# Fitting a helical minibinder to LeuO

A phenylalanine stands out at this site on LeuO, a probable helix-turn-helix transcriptional regulator from Salmonella enterica. Its aromatic ring sits beside a methionine, in a largely nonpolar surface that a 75-residue minibinder meets with its first and third helices.

Target sequence: MPEVKTEKPHLLDMGKPQLRMVDLNLLTVFDAVMQEQNITRAAHTLGMSQPAVSNAVARLKVMFNDELFVRYGRGIQPTARAFQLFGSVRQALQLGAK

Starting binder: SNARLALQIVFAALLAAASAKSAKEMEKIFDEMESRLRSMLASVSDDDGEEKEYIERALKVLSDARERFRKFRAQ

The two are predicted to dock like this:
């Protein structure tokens, strides 16, 4: 990435343009899984493979330091932390969509 | 751009606050991120109303998030 407006030590974002898009994609996956409460349906909605969605969820668990979703029947049940995060993630995604 | 930087500040706040070990740590995270957004807002030209509005909206998202985290910890 050729963008060097300011150096990493002085900026919060520290990422490159491609890295920023990847980070937003993880929030989009979180949003879809929260809405569907089913990995297979979320994958279908996102146009992603089921393994790709599962991998994104695994990364989200590490990032938020929480399980986020637990197995429940044929689907998943969000944790209390996941429900708490949902409103804020949606607002952040709406800000980015502008 | 300031728009992308503001969004990343909000995102970083959510990530860091979710991992905070205490309410005090959580509040410091939100204080720091708010301070960064307000510094950005102060640096925007007075005649760039759209950029100011975007950063103000980011501050609103951050404020709402802080309140949601406070409520969650109070449970």
């Amino acid at each position: 990435m050729p963008e060097v407006k300011t150096e990493k030590p002085h900026l919060l974002d520290m990422g490159k343009p491609q890295l920023r898009m990847v980070d937003l994609n993880l929030l989009t996956v979180f949003d879809a899984v929260m809405q569907e409460q089913n990995i297979t349906r979320a994958a279908h909605t996102l146009g992603m493979s089921q393994p790709a969605v599962s991998n994104a969820v695994a990364r989200l668990k590490v990032m938020f330091n929480d399980e986020l979703f637990v197995r429940y029947g044929r689907g998943i049940q969000p944790t209390a932390r996941a429900f708490q995060l949902f409103g804020s993630v949606r607002q952040a995604l709406q800000l980015g969509a502008k | 751009s300031n728009a992308r930087l503001a969004l990343q500040i909000v995102f970083a706040a959510l990530l860091a606050a979710a991992s905070a070990k205490s309410a005090k740590e959580m509040e410091k995270i939100f204080d720091e991120m708010e301070s960064r957004l307000r510094s950005m807002l102060a640096s925007v030209s007075d005649d760039d109303g759209e950029e100011k509005e975007y950063i103000e909206r980011a501050l609103k998202v951050l404020s709402d998030a802080r309140e949601r985290f406070r409520k969650f910890r109070a449970q």

All structures and binding changes here come from computer prediction, with nothing measured at the bench. Each candidate carries one mutation and is compared with the parent sequence, meaning the best design so far. A mutation is carried forward only if it improves on that parent.

## Around the target's Phe64 and Leu85

Q: Ala18, on binder helix 1, rests against the target's Phe64, and its backbone forms a hydrogen bond with the target's Arg81. What does Ala18Asp do?

A: Predicted affinity decreases sharply. The binder can no longer be placed reliably, so there are no new contacts to read. An aspartate might seem a natural partner for the arginine, but the original bond uses the backbone. The new side chain probably pushes a charge against the nonpolar ring, where shedding water is costly.

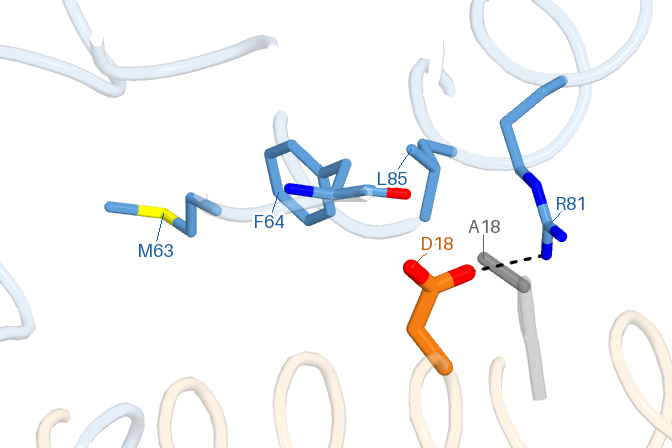
Ala18Asp, with the old side chain in gray, the new one in orange, and the target's Met63, Phe64, Arg81 and Leu85 in blue. Each close-up shows one of several predicted models, with close polar atoms joined by dashes; the text goes by what most predictions agree on, which may be fewer bonds.

Q: On binder helix 3, Phe69 lies against the target's Gln84 and Leu85. How does Phe69Arg fare?

A: The modelled interaction gets much weaker, and no dependable binding arrangement emerges. Arginine is long enough to span the same distance, but its charged tip is probably a poor substitute for an aromatic ring next to a leucine.

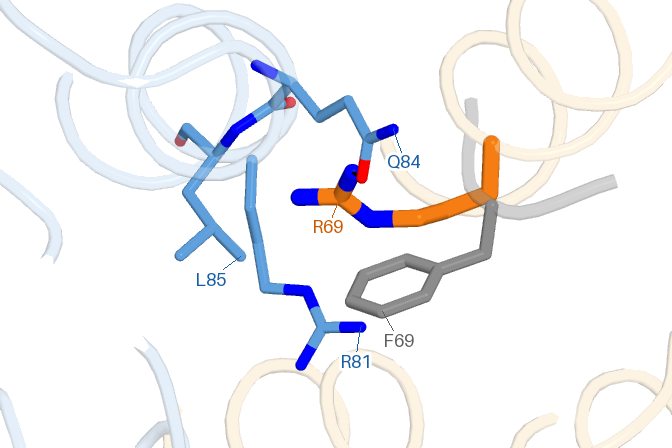
Phe69Arg beside the target's Arg81, Gln84 and Leu85.

## The early turns of helix 1

Q: The binder's Ile9 makes no consistent contact with LeuO. Does Ile9Gln matter?

A: It does: the mutation is expected to reduce affinity. Gln9 only grazes the target's Leu19, while the binder's Glu32 and Arg57 gain contacts with the target's Leu12 and Leu95, respectively. These contacts don't explain the decline. One possibility is that a nonpolar residue here supports the binder's own fold.

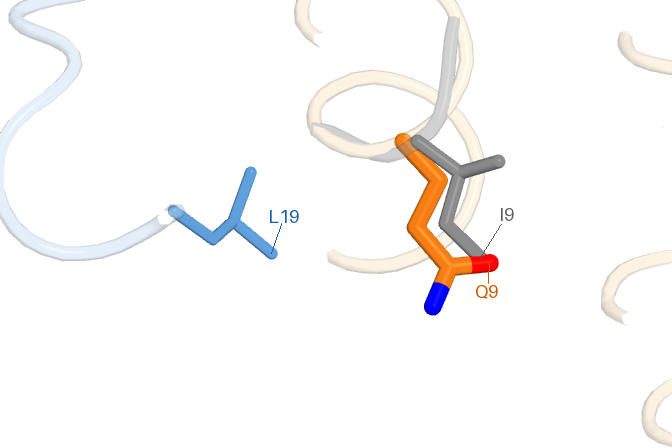
Ile9Gln near the target's Leu19, with the old binder superimposed on the new pose.

Q: Arg4, near the binder's amino terminus, also lacks a regular partner on the target. What follows from Arg4Gly?

A: Predicted affinity stays about level. Gly4 finds no partner either, and the binder's Ala18 loses its contact with the target's Phe64. Glycine tends to loosen helices, but that may matter little so close to the end of the chain.

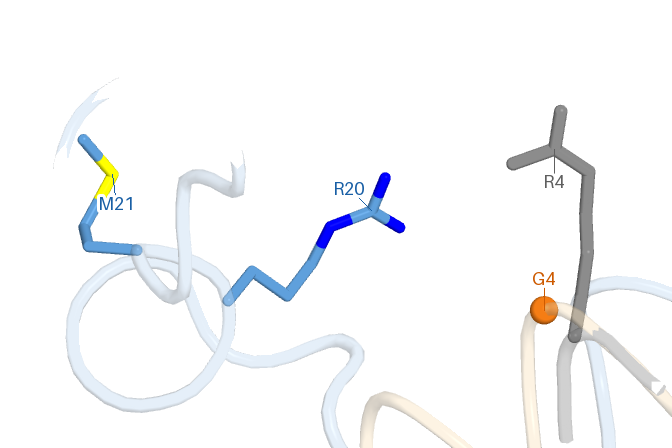
Arg4Gly with the target's Arg20 and Met21.

## The central faces of helices 1 and 3

Q: Leu15, on binder helix 1, nestles against the target's Met63 and Phe64. What happens with the larger side chain of Leu15Phe?

A: The modelled interface is about as good as before. Phe15 keeps both partners and also reaches the target's Leu27. There appears to be room for a ring, though the added contact brings no clear advantage.

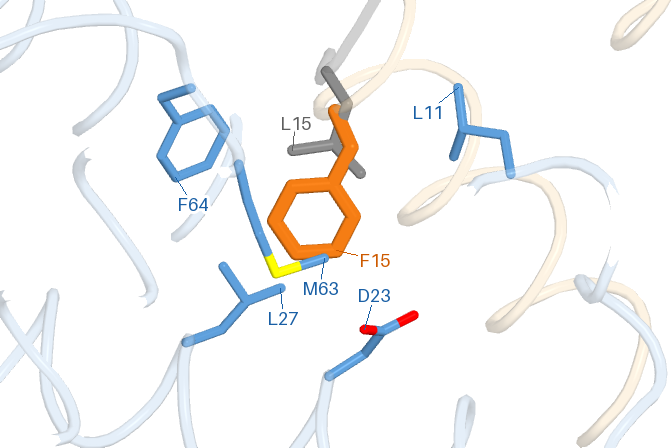
Leu15Phe among the target's Leu11, Asp23, Leu27, Met63 and Phe64.

Q: Val61, on binder helix 3, sits against the target's Gln91 and Ala92. What is the effect of Val61Tyr?

A: It is predicted to impair binding severely, leaving the binder without a trustworthy position on LeuO. Small residues such as valine and alanine let helices approach closely, and a bulky tyrosine probably wedges them apart.

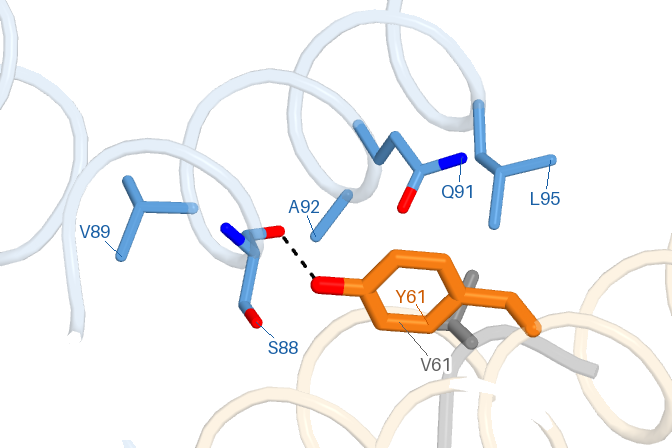
Val61Tyr facing the target's Ser88, Val89, Gln91, Ala92 and Leu95.

Q: Back on helix 1, the binder's Leu14 touches the target's Ser88 and Val89. Leu14Ile keeps the size but moves the branch point. Does that register?

A: Expected affinity hardly moves. Ile14 retains only Ser88, and the binder's Ala18 and Phe72 lose their packing against the target's Phe64 and Arg81, respectively. Meanwhile, binder Leu7 reaches target Leu95, and binder Gln8 touches target Val22 and hydrogen-bonds to its backbone. The gains and losses may simply cancel.

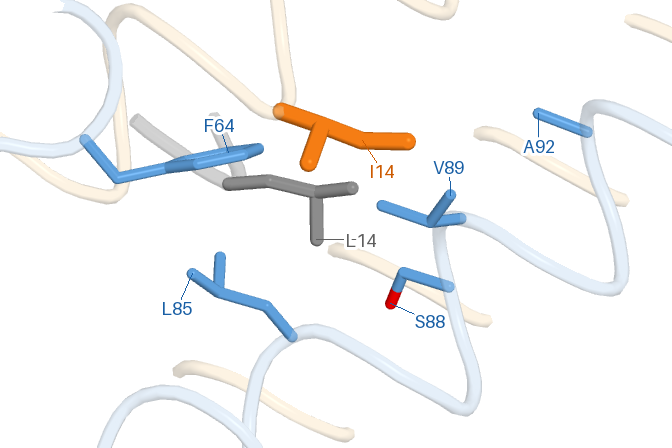
Leu14Ile with the target's Phe64, Leu85, Ser88, Val89 and Ala92.

## Helix 1 near the target's Met63 and Leu11

Q: The parent sequence is still the starting design, whose Ser19 just brushes the target's Met63, Phe64 and Asn65. What comes of Ser19Arg?

A: Predicted affinity increases, and this candidate becomes the parent sequence. Arg19 donates a hydrogen bond to the backbone of the target's Val62 and lies along its Asn65. Elsewhere, binder Gln8 gains a contact with target Leu24. The longer side chain probably engages a polar rim that serine could scarcely reach.

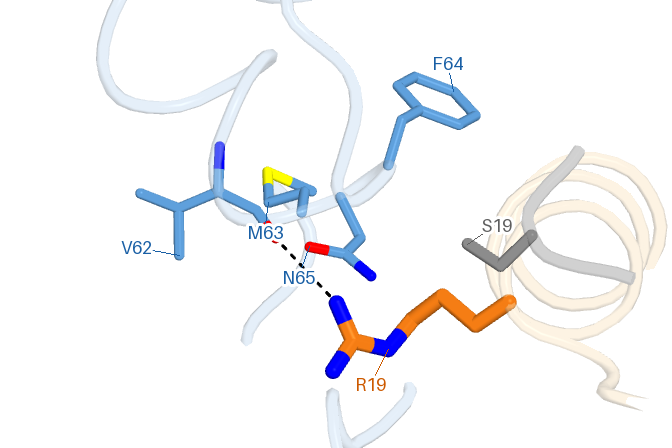
Ser19Arg alongside the target's Val62, Met63, Phe64 and Asn65.

Q: With Arg19 in place, the binder's Leu15 still meets the target's Met63 and Phe64. How does the smaller side chain of Leu15Val compare?

A: The modelled interaction gets stronger, so Val15 joins Arg19 in the parent sequence. Valine holds both contacts and adds the target's Leu11, while binder Phe11 loses touch with target Leu24. Since phenylalanine was tolerated here, simple crowding is an unlikely explanation. Valine's compact shape may instead let the target's amino-terminal segment settle against the helix.

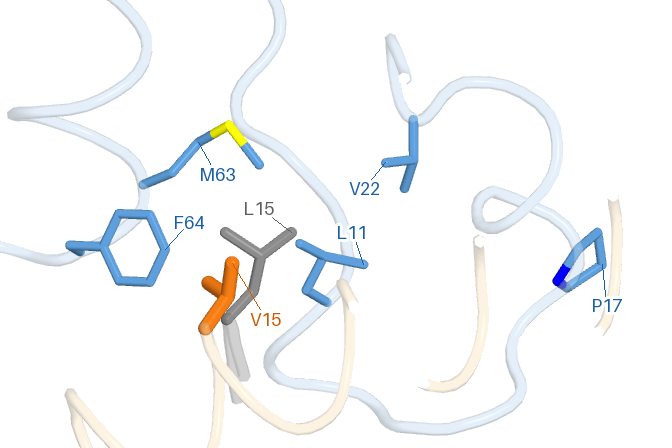
Leu15Val among the target's Leu11, Pro17, Val22, Met63 and Phe64.

Q: Next door, the binder's Ala16 makes only glancing contact with the target's Leu11. What does Ala16Leu change?

A: Predicted binding is much the same, and alanine stays. Leu16 meets the target's Leu12 and Met14, and the binder's Arg36 forms a hydrogen bond to that methionine's backbone. This stretch of LeuO may be too mobile for these extra contacts to add much.

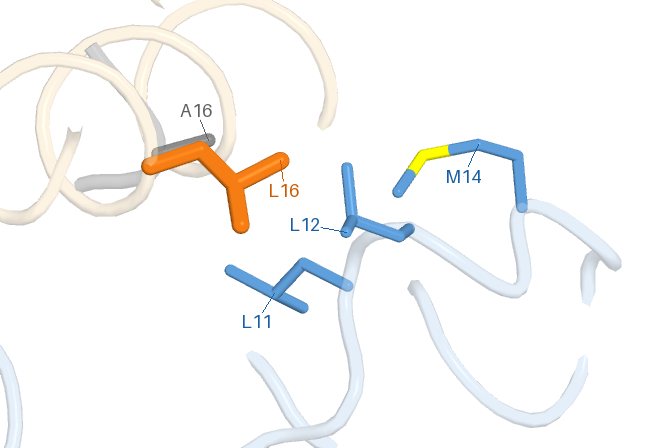
Ala16Leu next to the target's Leu11, Leu12 and Met14.

## Helix 1 near the target's Leu19 and Leu24

Q: In the current parent sequence, Ile9 lightly touches the target's Leu19. How does Ile9Met turn out?

A: The modelled interface holds steady, so the mutation is not kept. Met9 makes the same light contact. Binder Gln8 gains packing and a backbone hydrogen bond at target Val22, and binder Glu32 reaches target Leu12. Together with the glutamine result, this suggests that nonpolar character matters more than exact shape at binder position 9.

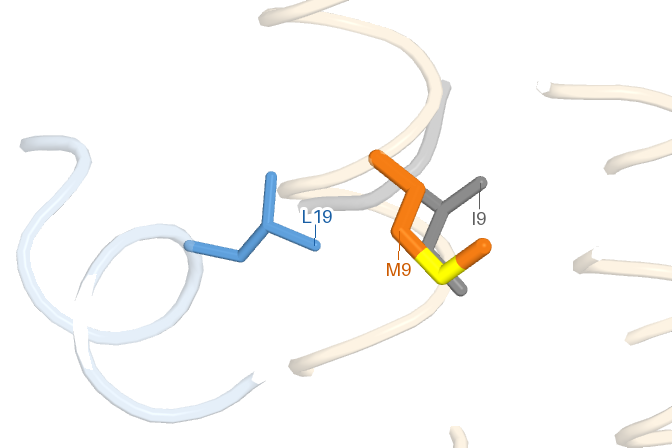
Ile9Met near the target's Leu19.

Q: The binder's Leu7 bridges the target's Leu24 and Ala92. What about Leu7Phe?

A: No real change in affinity is expected, and leucine remains. Phe7 preserves the bridge and extends to the target's Leu27. Leucine probably already supplies most of the useful nonpolar burial.

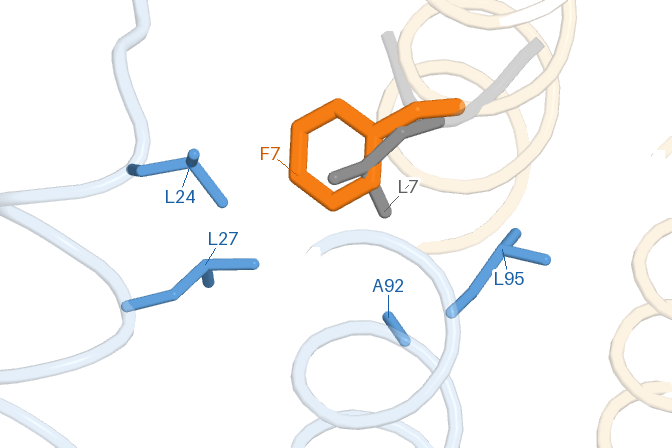
Leu7Phe with the target's Leu24, Leu27, Ala92 and Leu95.

## Around the turn into helix 2

Q: Ala23, early in binder helix 2, has no persistent contact with the target. What does Ala23Pro do?

A: Predicted affinity is essentially unchanged, and the candidate is set aside. Pro23 also stays clear of LeuO. Proline disrupts the middle of a helix but often fits its first turn, which may explain the tolerance.

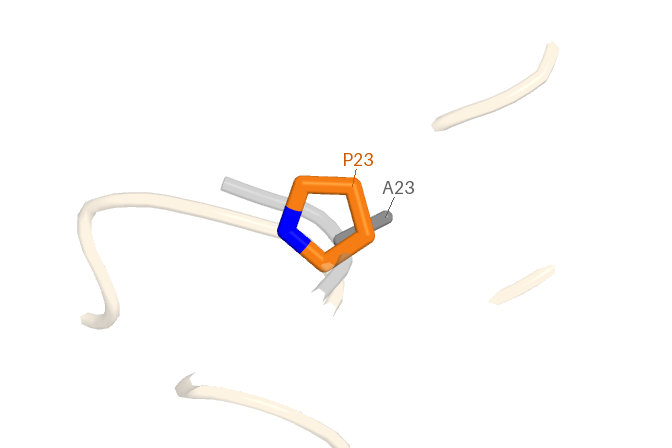
Ala23Pro, with no target residue close enough to be drawn.

Q: The binder's Arg19 now hydrogen-bonds to the backbones of the target's Val62 and Met63 and leans on its Asn65. How does Arg19Lys compare?

A: The modelled interaction is about equally strong, so arginine is retained. Lys19 rests against the target's Met63 and Asn65 without those hydrogen bonds. The earlier gain over serine may therefore owe more to length or positive charge, which lysine shares, than to a particular bond.

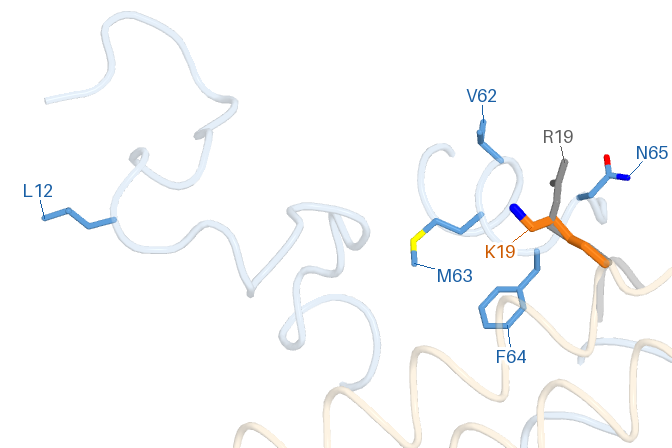
Arg19Lys beside the target's Leu12, Val62, Met63, Phe64 and Asn65.

## Beside the target's Ala92 and Leu95

Q: Ala58, on binder helix 3, skims the target's Leu95. What results from Ala58Tyr?

A: Binding is predicted to stay about the same, and the parent sequence stands. Tyr58 makes fuller contact with that leucine. The binder's Gln8, Leu14 and Val61 also pick up the target's Val22, Phe64 and Ala92, respectively. Unlike binder position 61, this spot seems open enough to accommodate tyrosine.

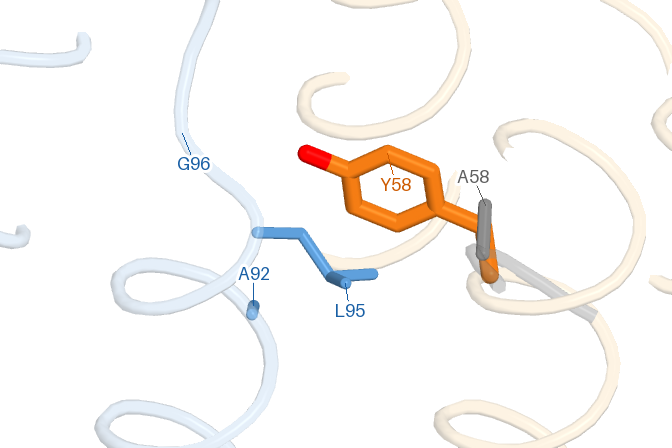
Ala58Tyr with the target's Ala92, Leu95 and Gly96.

Q: From binder helix 1, Val10 only just reaches the target's Ala92. Does Val10Met make a difference?

A: Computed affinity shows no clear shift, and valine stays. Met10 settles against the target's Ala92 and Leu95, but the cost of ordering a flexible side chain may offset the added burial.

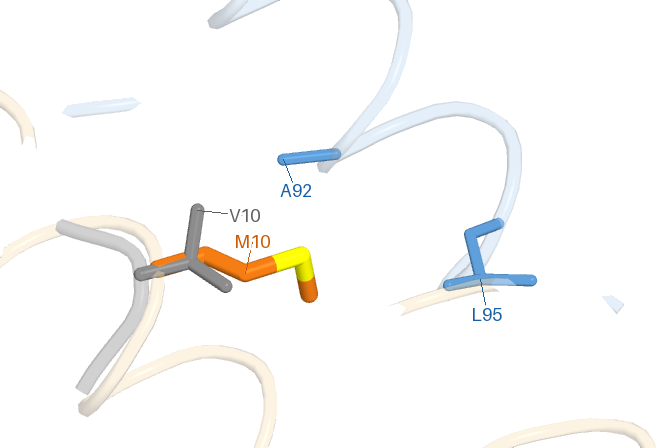
Val10Met facing the target's Ala92 and Leu95.

## The whole interface

The best design combines Leu15Val/Ser19Arg. Its predicted affinity is much higher than that of the starting binder, and its interface is modelled with confidence.

Final binder: SNARLALQIVFAALVAAARAKSAKEMEKIFDEMESRLRSMLASVSDDDGEEKEYIERALKVLSDARERFRKFRAQ

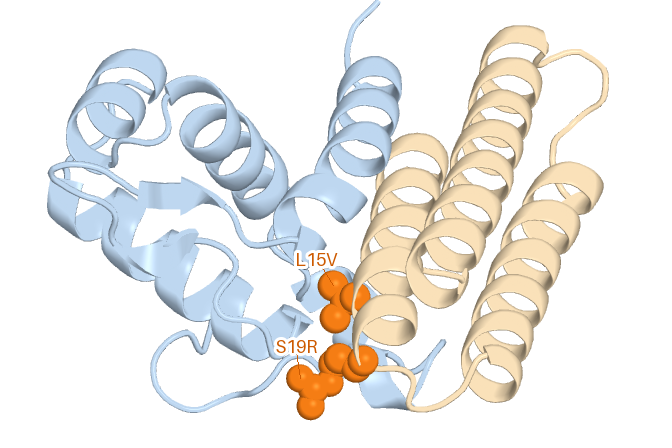
The final complex, with LeuO in pale blue, the binder in pale orange and the Leu15Val/Ser19Arg side chains as orange spheres.

## What LeuO wants from a binder

The predictions favor a nonpolar face on binder helix 1. Leu7 spans the target's Leu24 and Ala92, Leu14 meets its Ser88, and the binder's Phe11, Val15 and Ala18 gather around target Phe64. Compact valine is the best of the residues tried at binder position 15. At position 19, a long, positively charged side chain suits the rim around the target's Asn65, with arginine and lysine performing alike.

On helix 3, the models favor keeping the small Val61 against the target's Gln91 and the aromatic Phe69 against its Gln84 and Leu85. The binder's Tyr54 and Phe72 extend the packing, while its Asp64 and Arg68 hydrogen-bond to target Gln91, although none of these four was varied.

The predictions argue against charge at the nonpolar contacts, as in Ala18Asp and Phe69Arg, against a bulky ring at binder position 61, and against polar glutamine at position 9. Larger side chains at binder positions 7, 10, 16 and 58 add contacts without raising predicted affinity. What the models reward is a closely fitted nonpolar center with a long, basic side chain at its edge.